The chemical problem at this site was its mixture of surfaces. Nonpolar side chains (M30, P79, A83 and L86) lay among charged ones (E27, R28, R75 and E80), with small polar residues such as T31, S42 and S84 in between. A binder had to cover the greasy patches without stranding charges or setting like against like. The target was an HTH arsR-type domain-containing protein from Bacteria, and the binder was a 64-residue minibinder. Every structure and every outcome described here was computed; none was measured in the laboratory.

Target sequence: MYTTPDLQLIPETAAVFSNAARLGILERLMTGPCIVGDLVQSTGLEQAVISKQLGLLRSAGLLVCQAQGRCREYRLAHPEAVASALSALSILGEAVASNLRDCPKRTVRKTRTGQSSKEVLP

Starting binder sequence: NERLRRLRGILRGAVDRLESVIAAINRGEAKQFPTPPSPTPREFLRALLARKRAQYDAVDAALN

A model of the two together, with the target as the first chain:
Amino acid sequence: MYTTPDLQLIPETAAVFSNAARLGILERLMTGPCIVGDLVQSTGLEQAVISKQLGLLRSAGLLVCQAQGRCREYRLAHPEAVASALSALSILGEAVASNLRDCPKRTVRKTRTGQSSKEVLP
Amino acid sequence: NERLRRLRGILRGAVDRLESVIAAINRGEAKQFPTPPSPTPREFLRALLARKRAQYDAVDAALN
């Protein structure tokens, strides 16, 4: 009875790693627990952005939050799993980048215009 | 350039934290992992340290 429980979780779990702010937060938390102020300092992002991304990470089950005096202290709930996922994605990303460097055309530039995806219409 | 000096400080902090955590893992004292970690967290942290060092060196060179 192993239909697809693991595969069904992959799209939601993978989406966690598809945002640069969330990746920066995960990288910082790999070195230990921290409060929002530490994350603002280490990422350079606004506190509102950090707080939103922490909420998304917490809803995804990747964070544990604990009161530390007047602040919330965040840490990774599953640091070994996060390390494994980031390592695998890095290996895949390097393999893809190597393949694109060897392909003489589509590397002209990232004009797909970044892109394009976000010129959102109002 | 103020933005470059701030970025250098952020990168120095990241390098220092990564060095400290990796040293603690090597001594068997890594508190952020409730049990001794598998090799994968160490390998990931070493790769991240190498990247942060390279970024620091580039920013530091730009400030000279």

In the starting model, binder helix 1 lay along target residues R28, T31 and S42. The loop after it reached P79 and E80, and helix 2 covered E27, M30, A83, S84 and L86. Each candidate below was compared with the parent sequence, meaning the best design at that point.

The first candidate carried P39A, near the start of binder helix 2. P39 had no steady contact with the target. The mutation was disfavored by the calculation, and the parent sequence stayed as it was. A39 could not be placed with confidence, so the contacts do not explain the loss.

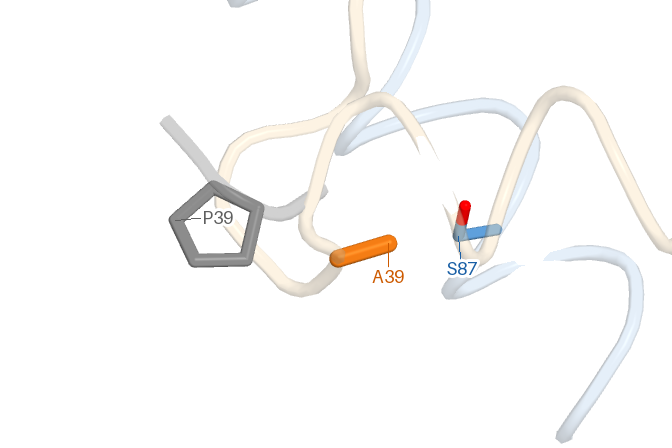
P39A, with the old side chain in gray, the new one in orange and target residue S87 in blue, laid onto the parent's pose. Throughout, dashed lines are the polar contacts of just the one model drawn; some don't hold up in repeat predictions, and the text doesn't count them.

F33M came next, in the binder loop between the helices, where the phenylalanine packed against target residues P79 and E80. This candidate scored below the parent, which was retained. No reliable placement emerged for M33. Losing the flat aromatic ring beside the proline may have contributed.

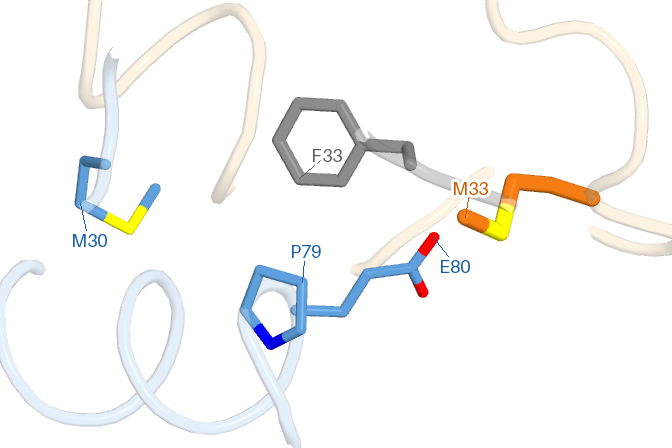
F33M, laid onto the parent's pose, with target residues M30, P79 and E80.

The next candidate combined R17H and D57A. R17, on helix 1, packed on the target's R28 and T31 despite its like charge close to R28; D57, on helix 2, had no steady contact. The pair was predicted to be deleterious, and neither mutation was kept. Neither new side chain had a trustworthy position, so the model gave no structural reason and could not apportion the loss.

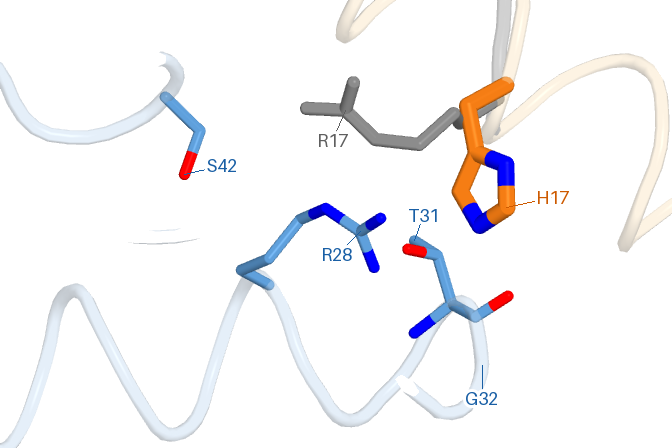
R17H, laid onto the parent's pose, with target residues R28, T31, G32 and S42.

P41Q altered helix 2 at a proline that packed on the target's E80 and A83. It outperformed the parent in silico by a large margin and was carried forward. Q41 packed on M30, P79 and E80, giving up A83. In the loop, the side chain of Q32 gained a hydrogen bond to the backbone of T31 and packed on P33, while F33 moved from P79 and E80 to T31. I10 lost its packing on S42. A likely reason is that glutamine, longer and polar, suited a spot shared by nonpolar and charged neighbors better than proline did.

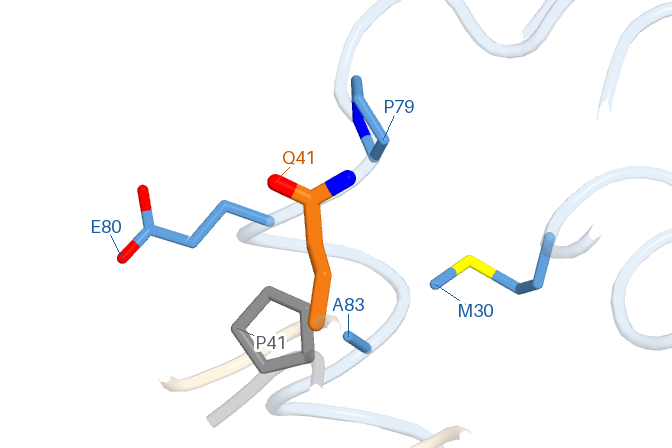
P41Q, with target residues M30, P79, E80 and A83.

L18F and Q32S were then tried together on this new parent sequence. L18, on helix 1, packed on T31; Q32 held its hydrogen bond to the T31 backbone and its packing on P33. The candidate scored far below the parent and was dropped. The whole pose shifted. F18 reached both E27 and T31, but S32 made only slight contact with the target, and T40 lost its packing on E80 and S84. Serine's shorter side chain probably could not replace the glutamine's hydrogen bond, though the share owed to L18F is unknown.

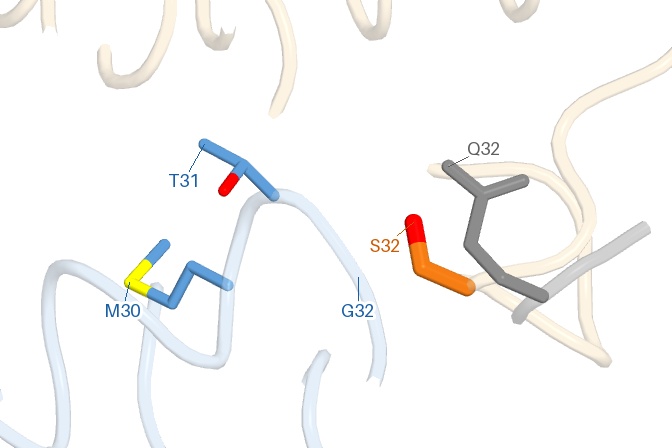
Q32S, with the old binder laid onto the new pose and target residues M30, T31 and G32.

R17H returned, this time with L48F. R17 still packed on R28 and T31, and L48, on helix 2, packed on E27. The calculation strongly disfavored the pair, leaving the parent in place. H17 kept both neighbors and added a hydrogen bond to T31, and F48 stayed on E27. Elsewhere, Q41 lost its packing on E80, and the salt bridge to E27 passed from K52 to R51. The surviving contacts do not account for so large a drop, and the two mutations cannot be separated.

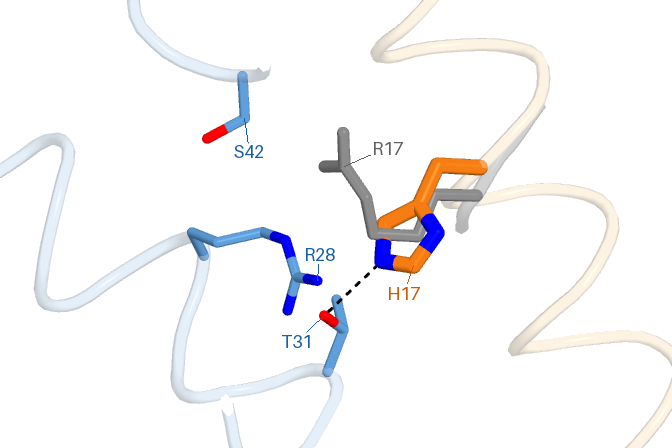
R17H, with target residues R28, T31 and S42.

V21T and T40I were introduced together. V21, on helix 1, packed on T31; T40, on helix 2, packed on E80, A83 and S84. The pair was predicted to be beneficial, by a plain margin, and became part of the parent sequence. Both new side chains kept their predecessors' contacts, and Q32 additionally packed on G32. Isoleucine's extra nonpolar bulk probably suited A83, but the gain belongs to the pair as tested.

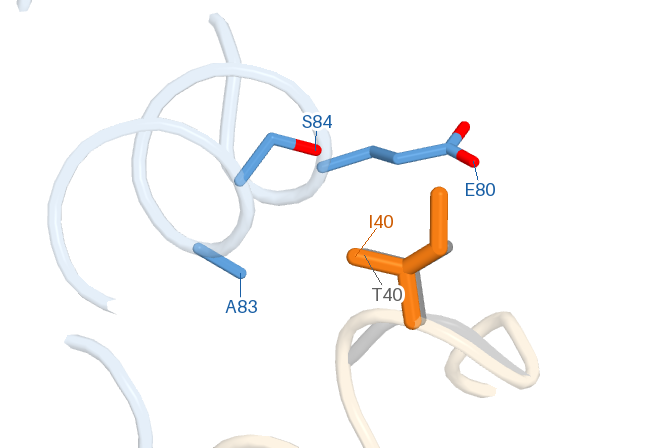
T40I, with target residues E80, A83 and S84.

F33H revisited the loop phenylalanine, which now packed on T31. This candidate fell far below the parent, which did not change. H33 only grazed T31, G32 and P33, and the hydrogen bond from Q32 to the T31 backbone disappeared. Histidine's smaller, more polar ring probably offered less nonpolar surface here.

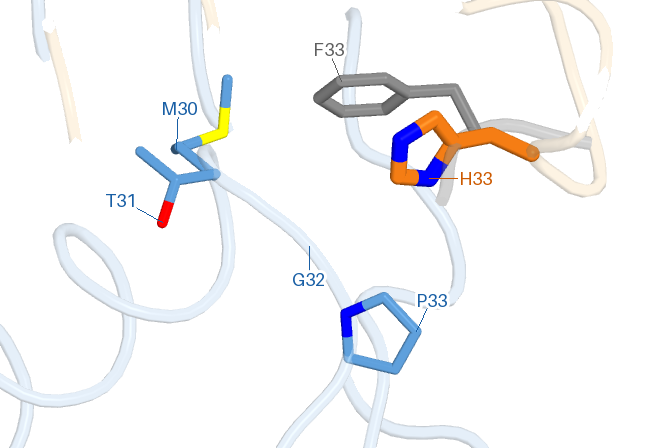
F33H, with target residues M30, T31, G32 and P33.

S38E changed a loop serine that packed on the target's E80. It was predicted to be strongly deleterious and went no further. E38 had no steady contact, the pose shifted, and I40 lost its packing on E80 and A83. Repulsion is the likely cause, since the mutation set a second negative charge near E80.

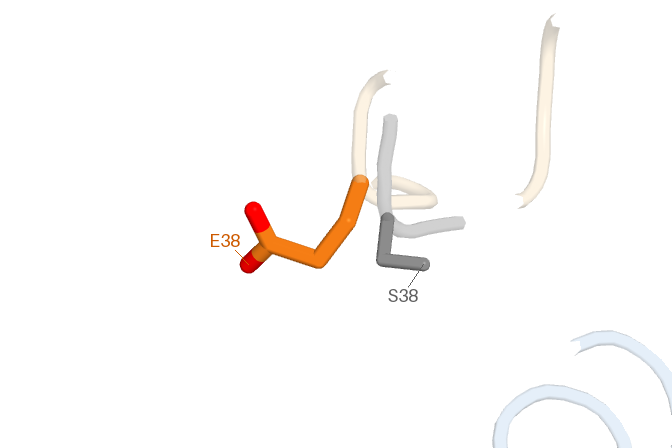
S38E, with the old binder laid onto the new pose and no target residue close enough to be drawn.

R6Q and L45F followed as a pair. The side chain of R6, on helix 1, made a hydrogen bond to the backbone of G44, while L45, on helix 2, packed on M30. In silico the candidate underperformed badly, so both original residues stayed. Q6 scarcely met G44, although F45 still packed on M30. The pose also shifted: Q32 exchanged the T31 backbone for that of M30, and F33 left T31 for M30 and P79. Glutamine's shorter, uncharged side chain may explain the lost hydrogen bond, but the effects of the two mutations remain entangled.

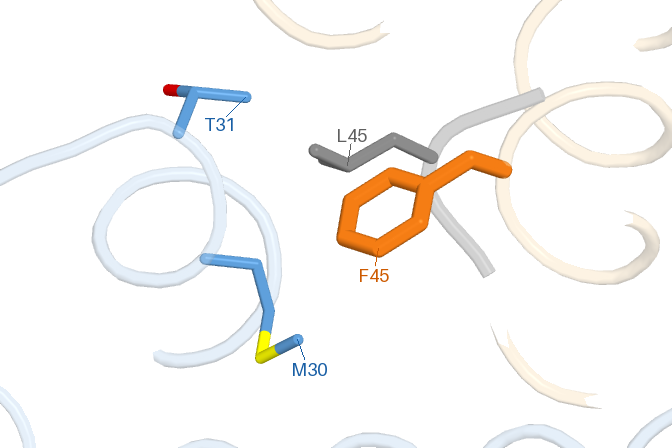
L45F, with target residues M30 and T31.

I10V was paired with L48R. I10 sat loosely beside Q41, S42, T43 and G44 of the target, and L48 packed on E27. The combination scored far below the parent and was set aside. Neither V10 nor R48 could be placed confidently. Opposite charges attract, so an arginine near E27 might have seemed promising, but the model showed no dependable contact to support that idea.

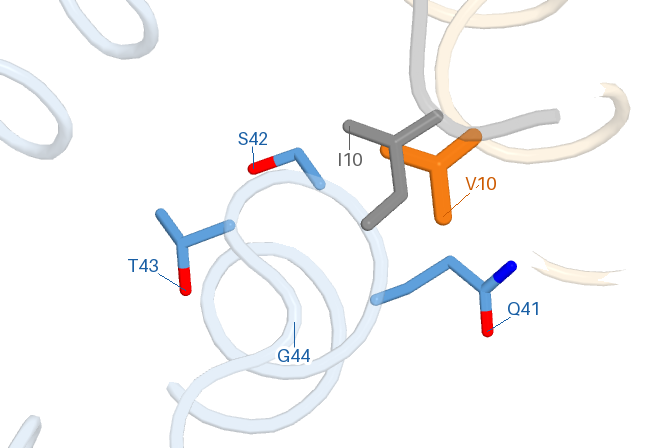
I10V, with target residues Q41, S42, T43 and G44.

Q32P and I40R were tested together next. Q32 contributed its hydrogen bond to the T31 backbone and packing on G32 and P33; I40 packed on E80, A83 and S84. The calculation disfavored this pair by a wide margin, and the parent remained. P32 met T31, G32 and P33 only weakly. R40 formed a hydrogen bond to S84 and packed there, but no longer on E80 or A83. Proline's side chain cannot form the hydrogen bond that glutamine made, which probably accounts for part of the loss.

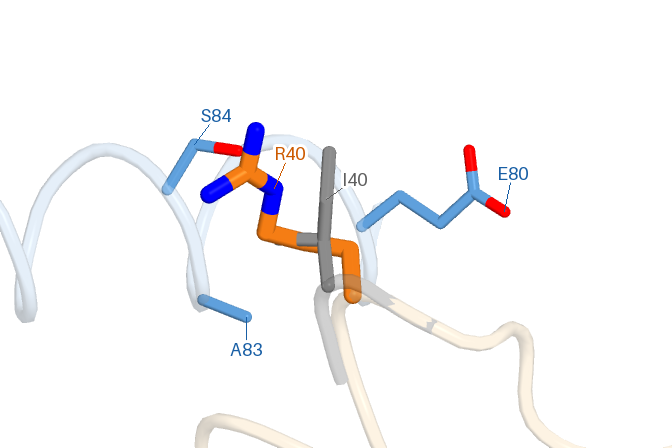
I40R, with target residues E80, A83 and S84.

F33L, tried alone, replaced the ring that packed on T31 with a smaller nonpolar side chain. It was predicted to be deleterious, though less severely than F33H, and F33 was kept. L33 still packed on T31, but Q32 lost both its hydrogen bond to the T31 backbone and its packing on G32. Leucine's lack of an aromatic ring may have left this corner less well filled.

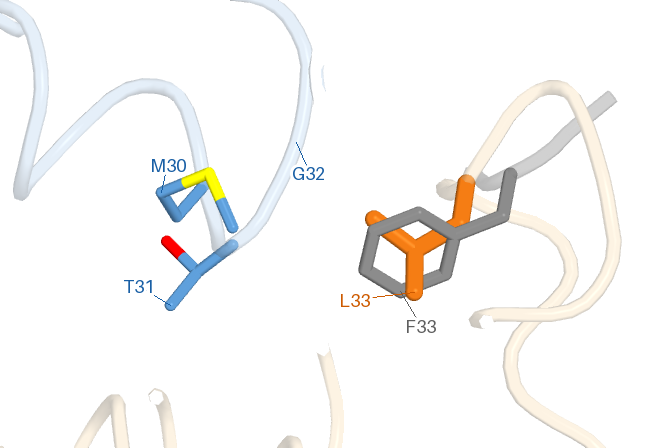
F33L, with target residues M30, T31 and G32.

The next candidate joined S38R to F44M. S38 packed on E80, and F44, on helix 2, packed on M30, A83 and L86. It scored far below the parent, and neither mutation was retained. R38 formed a hydrogen bond to S84 rather than a salt bridge with E80. M44 held A83 and L86 and added S87, but lost M30. With the pose shifted and I40 off E80 and A83, the damage cannot be assigned to either mutation.

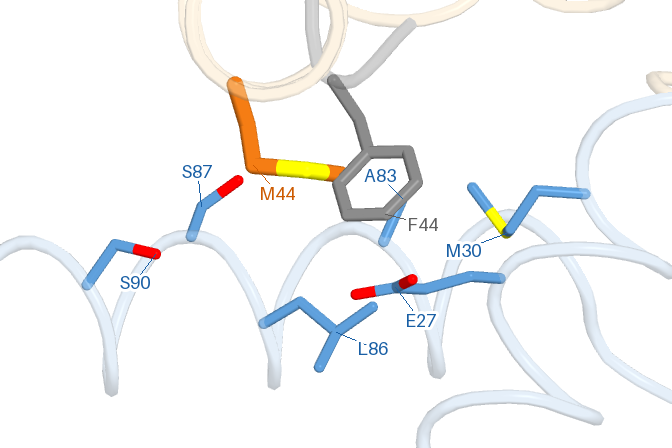
F44M, with target residues E27, M30, A83, L86, S87 and S90.

R17Y removed the positive charge facing R28, where the arginine had packed on R28 and T31. Even so, the calculation strongly disfavored it, and R17 stayed. Y17 packed on the same two residues and made a hydrogen bond to R28. The listed contacts looked no poorer than before, so they do not explain the result.

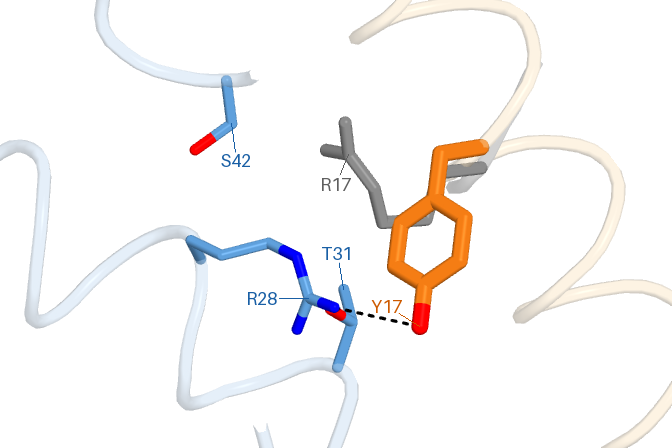
R17Y, with target residues R28, T31 and S42.

F33E and P34Q changed two neighboring loop residues. F33 packed on T31, and P34 lay only loosely against R75. The pair was predicted to be strongly deleterious, and the parent stood. E33 formed a salt bridge with R75, but Q34 had no steady contact. R17 lost its packing on T31, and Q32 lost both its hydrogen bond to the T31 backbone and its packing on G32. One new salt bridge apparently did not repay the loss of nonpolar contact.

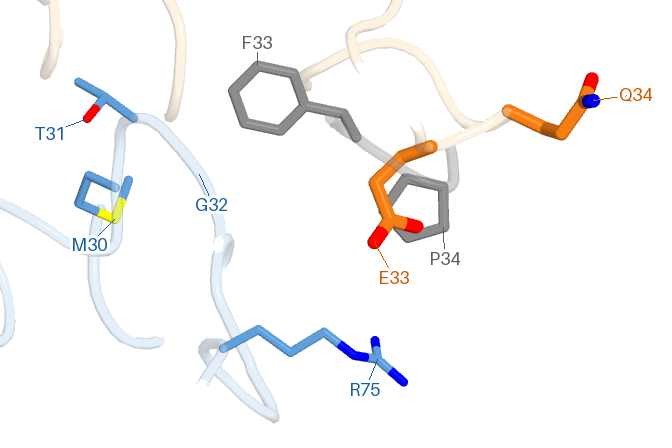
F33E and P34Q, with target residues M30, T31, G32 and R75.

T21V, which restored the original valine, was combined with R51I. T21 packed on T31, and R51, on helix 2, only brushed S90. This candidate underperformed the parent in silico by a plain margin, so both residues were left alone. V21 packed on T31 just as before, I51 had no steady contact, and Q32 lost its packing on G32. The result cannot show which mutation mattered.

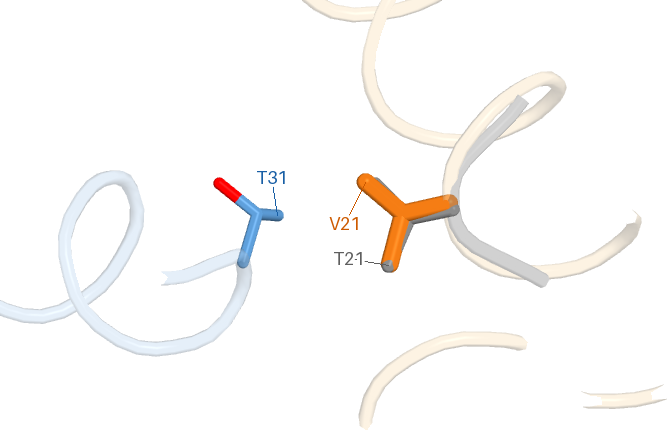
T21V, with target residue T31.

The overall best was therefore the starting design with V21T, T40I and P41Q, which scored far above the start.

Final binder sequence: NERLRRLRGILRGAVDRLESTIAAINRGEAKQFPTPPSPIQREFLRALLARKRAQYDAVDAALN

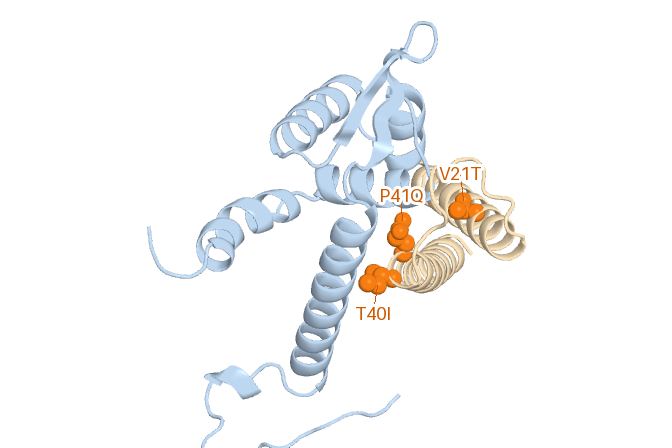
The whole final complex, with the target in pale blue, the binder in pale orange and the side chains that differ from the start as orange spheres.

The predictions favor a binder that meets this target with an aromatic residue at loop position 33. Methionine, histidine and leucine each scored lower there alone, as did glutamate alongside P34Q. Position 32 appears to need a side chain able to hydrogen-bond to the T31 backbone; serine and proline both fared badly, though only in pairs. At 41, glutamine served M30, P79 and E80 far better than proline. At 40, isoleucine suited A83 and its neighbors, while arginine lost ground in a pair.

Around M30 and L86, nonpolar F44 and L45 were the modelled anchors, and L48 lay against E27 while K52 paired with its charge. Replacements at 44, 45 and 48 were tested only in combinations, so their individual value remains uncertain. R17 is best kept despite facing R28, since tyrosine alone and histidine in two pairs all scored lower. Position 38 calls for a small residue: glutamate beside E80 is to be avoided, and arginine did no better in its pair. Above all, the predictions warn against trading nonpolar contact in the loop for a single new charge pair.